The target is excisionase from Bacillota, possibly a single domain of it: MAKSIEDLSTKFLLTFEESSIYFGIGKNKLRNMANYSNTPPDWVVHNGNKTLIKRVLLEKYLLNAETI

The starting binder is a nanobody, numbered sequentially along its chain: QWQLVESGGGLVQAGGSLRLSCTASGFTDSPLLMGWYRQTAGNEREWVAFILKSGVATYADSVKGRFTISRDNAKNTVYLQMNSLKPEDTAVYYCATKRLSSRDSGRIDTYWGQGTPVTVSS

Computed backbone of the complex, before any changes:
């Protein structure tokens, strides 16, 4: 279901689909980022089979990410 | 191939305003972040502001309340409105974009423009 960026900006937890819309990052890329290291990133929440993204924490990660 | 084209720099008196713009072309997708760094002679580049596709923006403390970053996703253009300029704002301003690596999903690549000089005279 498509949602506006404005609607998503009020949510703390986003699905991969919602995060893809909000951040402009493909779902597969987001899944790979979530699984990049053996320790899950702090912006990832696992609830059984469901994985959710902490919007504010992923925002901070992207804004502060190191250059190559 | 890809380009980042900055414009809007120049000479302005203290208290004045300038609007910088930067247009990205030749990239296959939209960047995660667009933003600005600045560099004075003899110093490292310093972060000024960044903005997500969503419009979420972050500013360095030295420019909060005076500078506003915005973006036009349809034009792949980022703007920096600089108000209440001070001589300390004199620098070369560099457009930057941050993009996900196609080879390494954990890596973010940064791409730089050539810079646009801003001089604020007292």
């Amino acid at each position: 279901m498509a949602k506006s960026i404005e609607d998503l900006s009020t949510k703390f937890l986003l699905t991969f689909e919602e995060s893809s819309i909000y951040f402009g990052i493909g779902k597969n890329k987001l899944r790979n980022m979530a699984n990049y290291s053996n320790t899950p990133p702090d912006w990832v929440v696992h609830n059984g089979n469901k994985t959710l993204i902490k919007r504010v924490l992923l925002e901070k990660y992207l804004l502060n990410a190191e250059t190559i | 191939q890809w380009q980042l084209v900055e414009s809007g720099g120049g000479l302005v008196q203290a208290g004045g305003s300038l609007r910088l713009s930067c247009t990205a072309s030749g990239f296959t997708d939209s960047p995660l972040l667009m933003g600005w760094y600045r560099q004075t002679a003899g110093n490292e580049r310093e972060w000024v502001a960044f903005i997500l596709k969503s419009g979420v923006a972050t500013y360095a403390d030295s420019v909060k309340g005076r500078f506003t970053i915005s973006r036009d996703n349809a034009k792949n253009t980022v703007y920096l409105q600089m108000n209440s300029l001070k001589p300390e704002d004199t620098a070369v301003y560099y457009c930057a974009t941050k993009r996900l690596s196609s080879r390494d999903s954990g890596r973010i690549d940064t791409y730089w423009g050539q810079g646009t000089p801003v001089t604020v005279s007292s």

Every structure and binding outcome here is predicted by computation, not measured.

## Step 1: G106L

The binder bearing G106L is predicted to perform like the starting design, our first template. That design has no reliable placement on the target, so there are no old contacts to compare. The new CDR3 leucine rests against target M33 and Y36, but a plausible hydrophobic contact need not make a better binder. G106 stays.

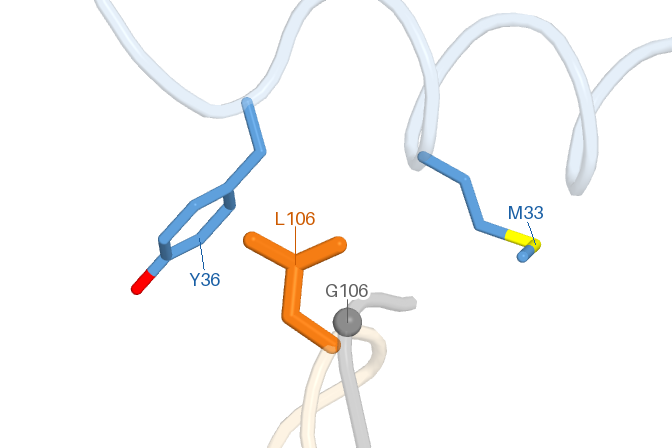
G106L is shown with target M33 and Y36, with the old side chain gray, the new one orange and target residues blue. In every panel, a dashed line is a polar contact in that particular model; the discussion ignores those that don't recur across predictions.

## Step 2: V56Y and S105T

With V56Y and S105T in place, predicted binding falls. One mutation puts a large aromatic ring in CDR2, and the other adds a methyl branch in CDR3. Neither template nor variant docks convincingly, so contacts cannot explain the decline, and both mutations are dropped.

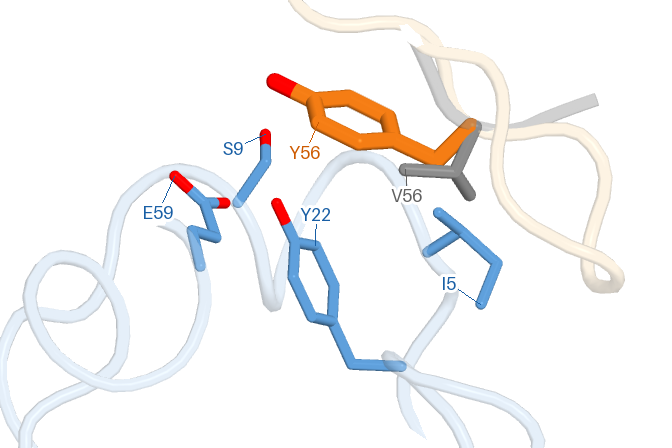
V56Y is shown with target I5, S9, Y22 and E59, with the old binder laid onto the new pose.

## Step 3: L33Y and S54F

The way I read the prediction, pairing L33Y with S54F is a non-event for binding. Aromatic rings offer broad surfaces to bury, yet adding them to CDR1 and CDR2 leaves the binder's placement unresolved. The template is unchanged.

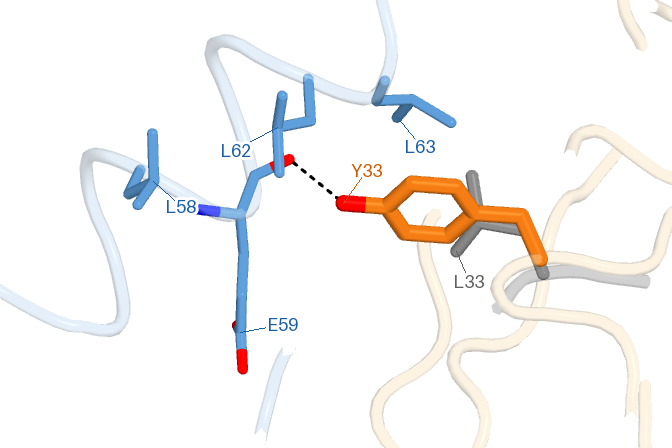
L33Y appears with target L58, E59, L62 and L63, with the old binder laid onto the new pose.

## Step 4: F50Y

What F50Y produces in the model is essentially unaltered binding. The mutation adds a hydroxyl to a CDR2 ring, but with no dependable pose before or after, we cannot tell whether it finds a partner. The template keeps F50.

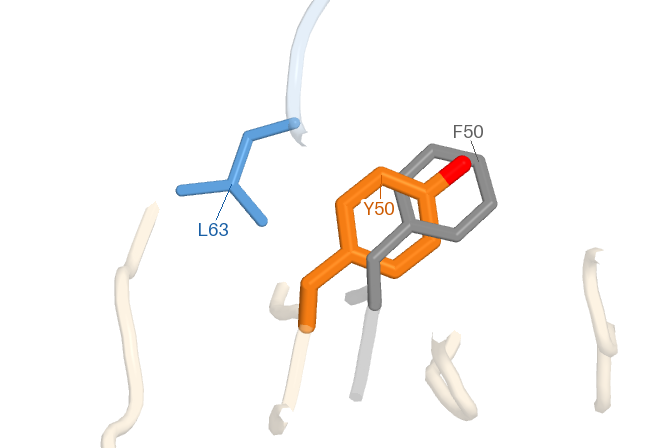
F50Y is shown with target L63.

## Step 5: L32V and R99A

The model suggests that L32V and R99A leave affinity about where it was. Together they shorten a hydrophobic side chain in CDR1 and remove a positive charge from CDR3. How the binder sits remains uncertain, and the pair is set aside.

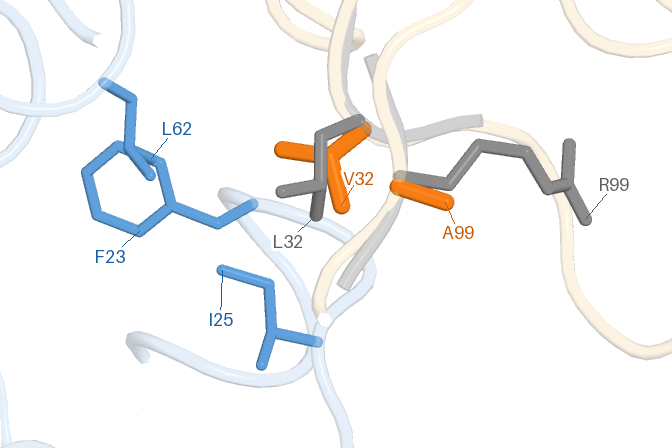
L32V and R99A appear with target F23, I25 and L62.

## Step 6: K53N

The binder bearing K53N performs much like the template in the prediction. Trading a long, charged CDR2 side chain for a short, neutral amide yields no trustworthy contacts to interpret. K53 stays.

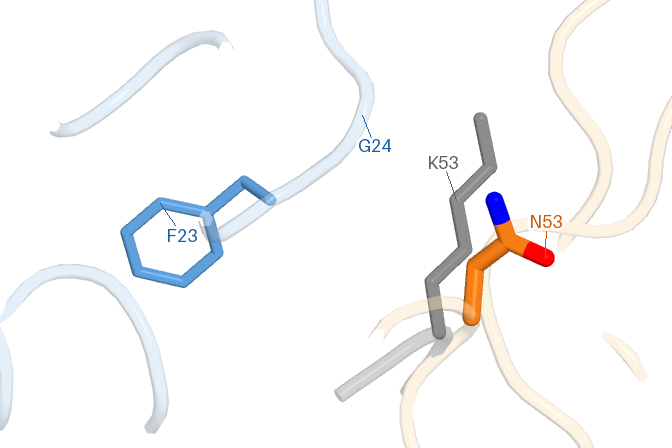
K53N is shown with target F23 and G24.

## Step 7: S105P

With S105P in place, predicted binding rises. Where the serine version had no settled pose, the binder now has one, with its CDR3 proline lying against target Y36.

Proline restricts the backbone, and its ring fits well against aromatic side chains. Either property could help here, by steadying the loop or by giving it a foothold on the tyrosine. S105P enters the template.

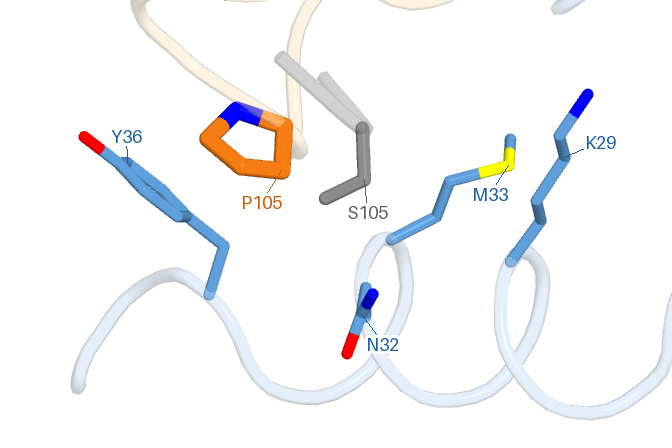
S105P appears with target K29, N32, M33 and Y36.

## Step 8: L52A and R103L

As I read the model, combining L52A with R103L is a large loss for binding. In the template, binder L52 leans on target F23, while binder R103 only grazes target Y36. The variant can no longer be placed reliably. Removing the leucine's hydrophobic contact is a plausible cause, although the pair does not separate this from the loss of the arginine. Neither mutation is kept.

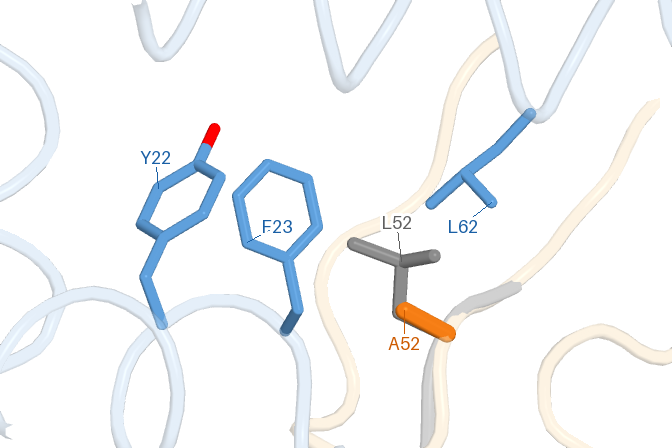
L52A is shown with target Y22, F23 and L62, with the variant laid onto the earlier design's pose.

## Step 9: F50H

What F50H produces is tighter predicted binding. The CDR2 phenylalanine touched only target L63. Histidine keeps that contact and also meets target E59, forming a hydrogen bond with it. Nearby, the backbones of binder S54 and target F23 gain a hydrogen bond.

Position 50 faces both a hydrophobic and an acidic residue, so a ring with polar nitrogens probably suits it better than an all-carbon one. F50H joins S105P in the template.

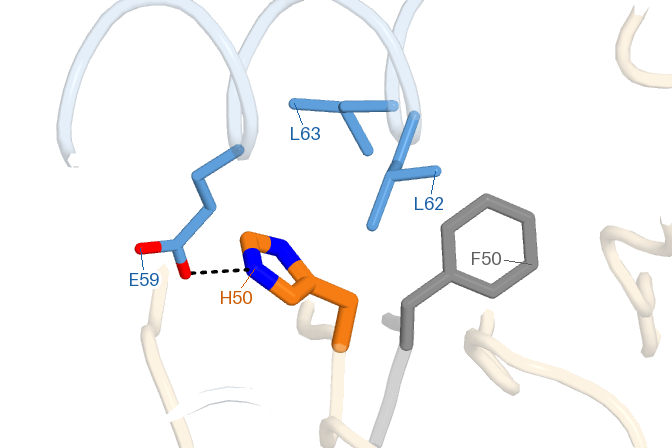
F50H appears with target E59, L62 and L63.

## Step 10: S54W

The model suggests that S54W leaves affinity far lower than before. The CDR2 serine nestles against target F23 and hydrogen-bonds to the backbone of target Y22, while its own backbone bonds to that of F23. With tryptophan, no credible pose remains. A residue this close to the target's main chain probably has little room to grow, and S54 stays.

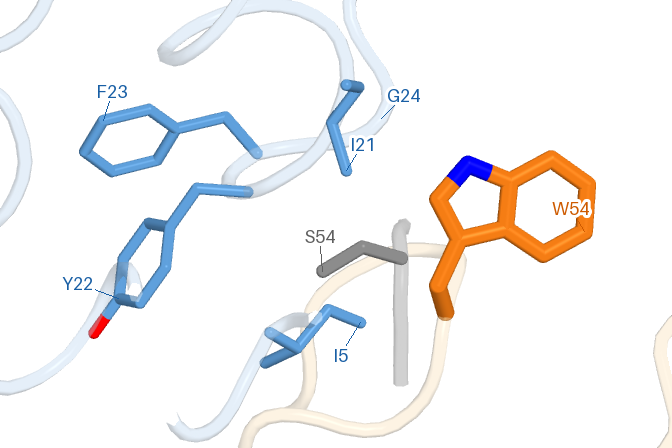
S54W is shown with target I5, I21, Y22, F23 and G24.

## Step 11: H50F and D109E

The binder bearing H50F and D109E is predicted to underperform the template by a wide margin. Phenylalanine still touches target L63 but gives up the hydrogen bond to target E59. In CDR3, D109 rested on target I68, whereas the longer glutamate merely brushes target E66.

The backbone bond between binder S54 and target F23 also disappears. New contacts fail to compensate, including a salt bridge from binder D29 to target K29 and a hydrogen bond from binder Y37 to the target's L63 backbone. Step 9 suggests that losing histidine explains part of the decline, and D109E may add to it. Both are discarded.

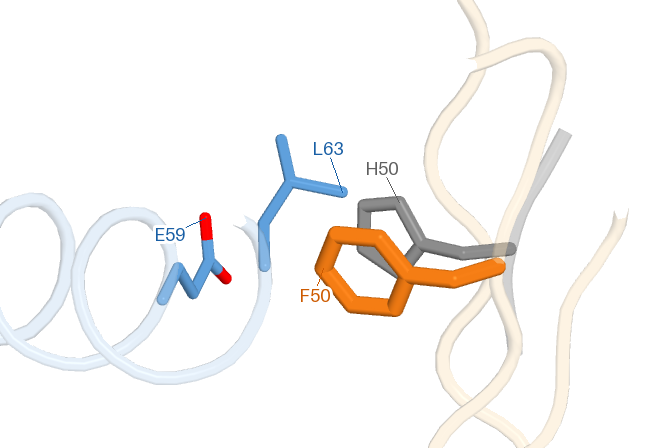
H50F appears with target E59 and L63.

## Step 12: L32V and T58R

With L32V and T58R in place, modelled binding rises. In CDR1, leucine touched target I25, while valine contacts both I25 and L62. In CDR2, threonine hardly reached target E59, while arginine forms a salt bridge with it and a hydrogen bond with target Y22. Binder P105 also gains contact with target N32, and framework W112 hydrogen-bonds to target T67.

There are apparent costs: the arginine lies near the positive target R55, binder S54 loses its backbone bond to target F23, and binder D104 leaves target Y36. The added packing and charge pairing seem to outweigh these. L32V was neutral alongside R99A in step 5, but on a different template, so neither mutation can take sole credit. Both are carried forward.

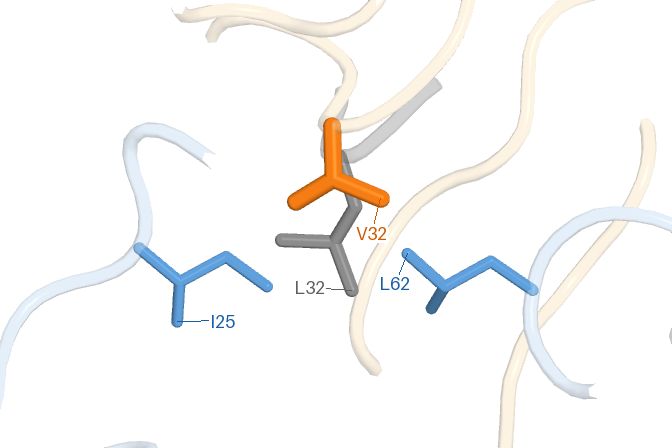
L32V is shown with target I25 and L62.

## Step 13: V32Y

The way I see the prediction, V32Y is a heavy loss for binding. Tyrosine retains valine's contacts with target I25 and L62 and even adds a hydrogen bond to the L62 backbone. However, binder H50 loses both its bond and its packing with target E59, and binder L52 parts from target Y22.

The larger ring may shift the binder enough to loosen CDR2, which shows why a mutation must be judged across the whole interface. V32 stays.

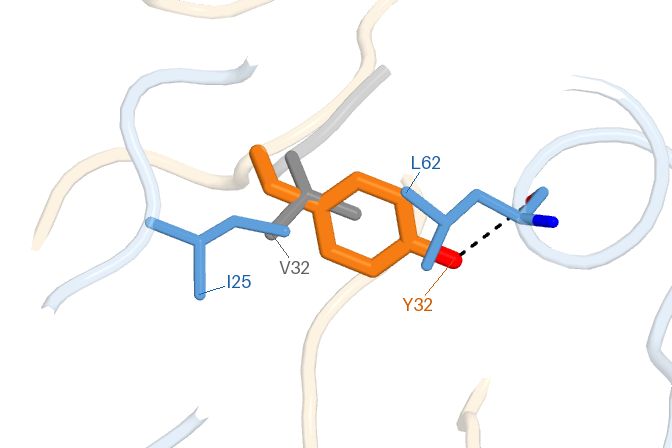
V32Y appears with target I25 and L62.

## Step 14: K98W and I108M

What K98W and I108M produce is much weaker computed binding. In the template's CDR3, K98 lies along target L63 and hydrogen-bonds to the backbone of L63 and A65, while I108 fits against target Y61, L62 and A65. The variant has no dependable pose.

Lysine's flexible chain and charged tip suit the backbone carbonyls exposed at a helix end, a role tryptophan is unlikely to fill. Methionine may also fit less snugly than isoleucine. Their effects cannot be separated, and neither is kept.

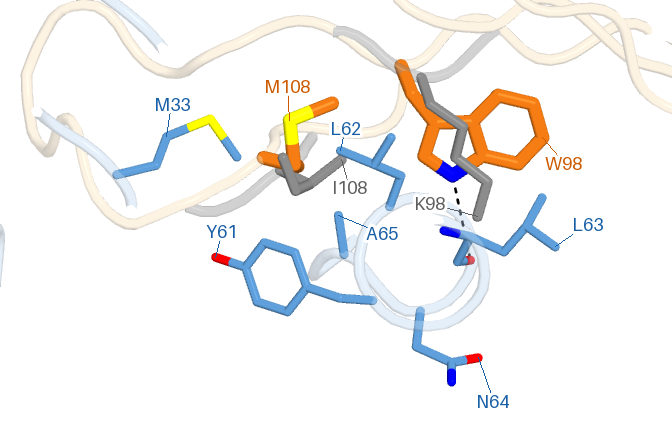
I108M and K98W are shown with target M33, Y61, L62, L63, N64 and A65.

## Step 15: S54F

The model suggests that S54F lowers affinity for the target. Serine's hydrogen bond to the target's Y22 backbone gives way to a contact between phenylalanine and target G24. Farther off, binder D109 separates from target I68, and binder T110 loses its hydrogen bonds to the target's E66 backbone.

Together with S54W, this suggests that a small polar residue suits the site. S54F made no evident difference in step 3, but it came with L33Y in a binder that had no clear pose to disturb. The template keeps serine.

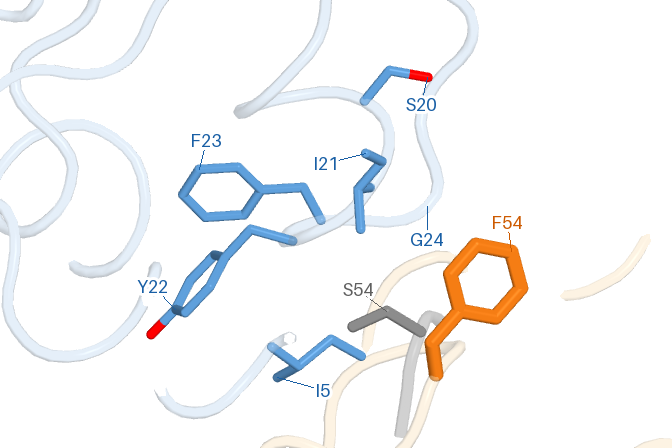
S54F appears with target I5, S20, I21, Y22, F23 and G24.

## Step 16: L100D and D109S

The binder bearing L100D and D109S is predicted to underperform the template. In CDR3, L100 spans target I25, K29 and M33, but aspartate retains only the K29 contact. Serine at position 109 still touches target I68.

Neighbouring contacts rearrange: binder P105 leaves target Y36 and binder G106 loses its bond to target Y61, although binder K98, P105 and R107 find new contacts. Placing a charge on a largely hydrophobic patch is a likely cost, but D109S could contribute too. Both are dropped.

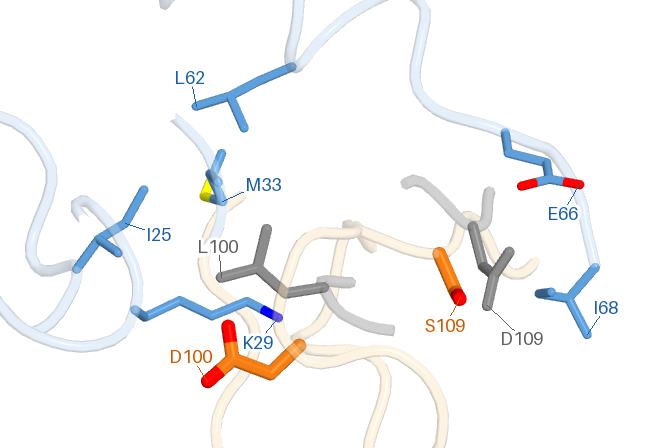
L100D and D109S are shown with target I25, K29, M33, L62, E66 and I68.

## Step 17: R58L and K98M

With R58L and K98M in place, predicted binding falls sharply. Leucine touches target E59 but cannot reproduce arginine's salt bridge or its hydrogen bond to target Y22. Methionine only skims target L62 and L63, without lysine's bonds to the target backbone. Binder T110 and W112 also lose hydrogen bonds to target I68 and T67, respectively.

Both mutations replace a charged hydrogen-bond donor with a nonpolar group, which probably explains the loss, though their individual shares are unknown. The template stands.

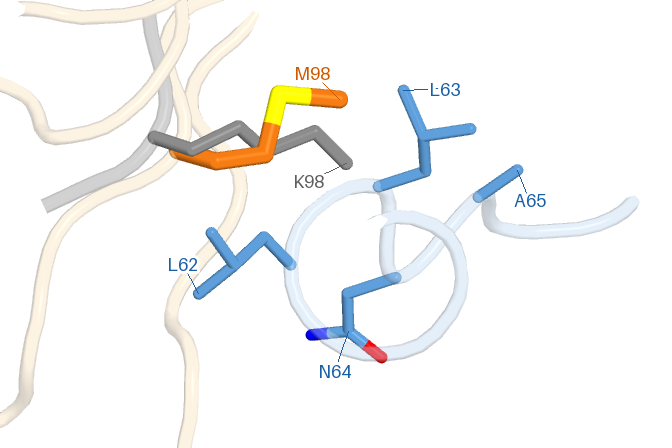
K98M appears with target L62, L63, N64 and A65.

## What the predictions favor

The best design carries L32V, F50H, T58R and S105P: QWQLVESGGGLVQAGGSLRLSCTASGFTDSPVLMGWYRQTAGNEREWVAHILKSGVARYADSVKGRFTISRDNAKNTVYLQMNSLKPEDTAVYYCATKRLSSRDPGRIDTYWGQGTPVTVSS

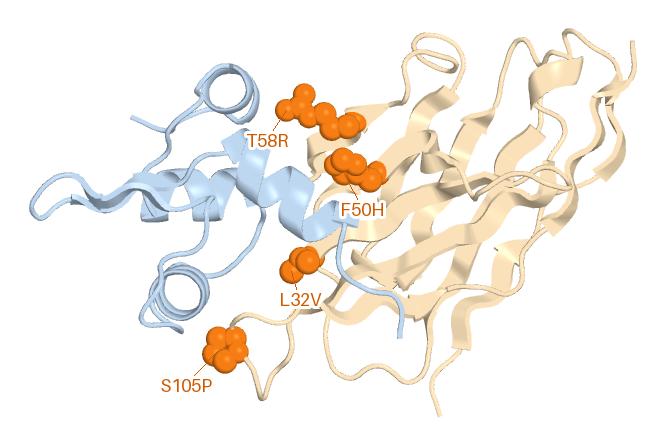
The whole final complex is shown with the target pale blue, the binder pale orange and side chains that differ from the start as orange spheres.

This design is predicted to bind far better than the start, with moderate confidence in its modelled interface.

The predictions favor modestly sized nonpolar side chains against the target's hydrophobic surface. Binder V32 and I108 meet the area around target L62, binder L52 covers target Y22 and F23, and binder L100 spans target I25 to M33. Proline is favored at binder position 105, beside target N32 and Y36. The evidence for binder positions 52, 100 and 108 comes only from paired mutations.

Around that surface, the predictions favor well-placed hydrogen-bond donors: binder H50 and R58 for target E59, a small S54 for the target's Y22 backbone, and K98 for the target's L63 and A65 backbone. Binder residues 109 to 112 complete the interface along the target's tail, with T110 pairing backbone to backbone.

The modelled results argue against bulky aromatics at binder positions 32 and 54. Less directly, they discourage trimming L52, putting an acid at position 100, or replacing the charged tips at 58 and 98 with nonpolar groups. On this target, an added contact is worth having only if it leaves most of that polar network intact.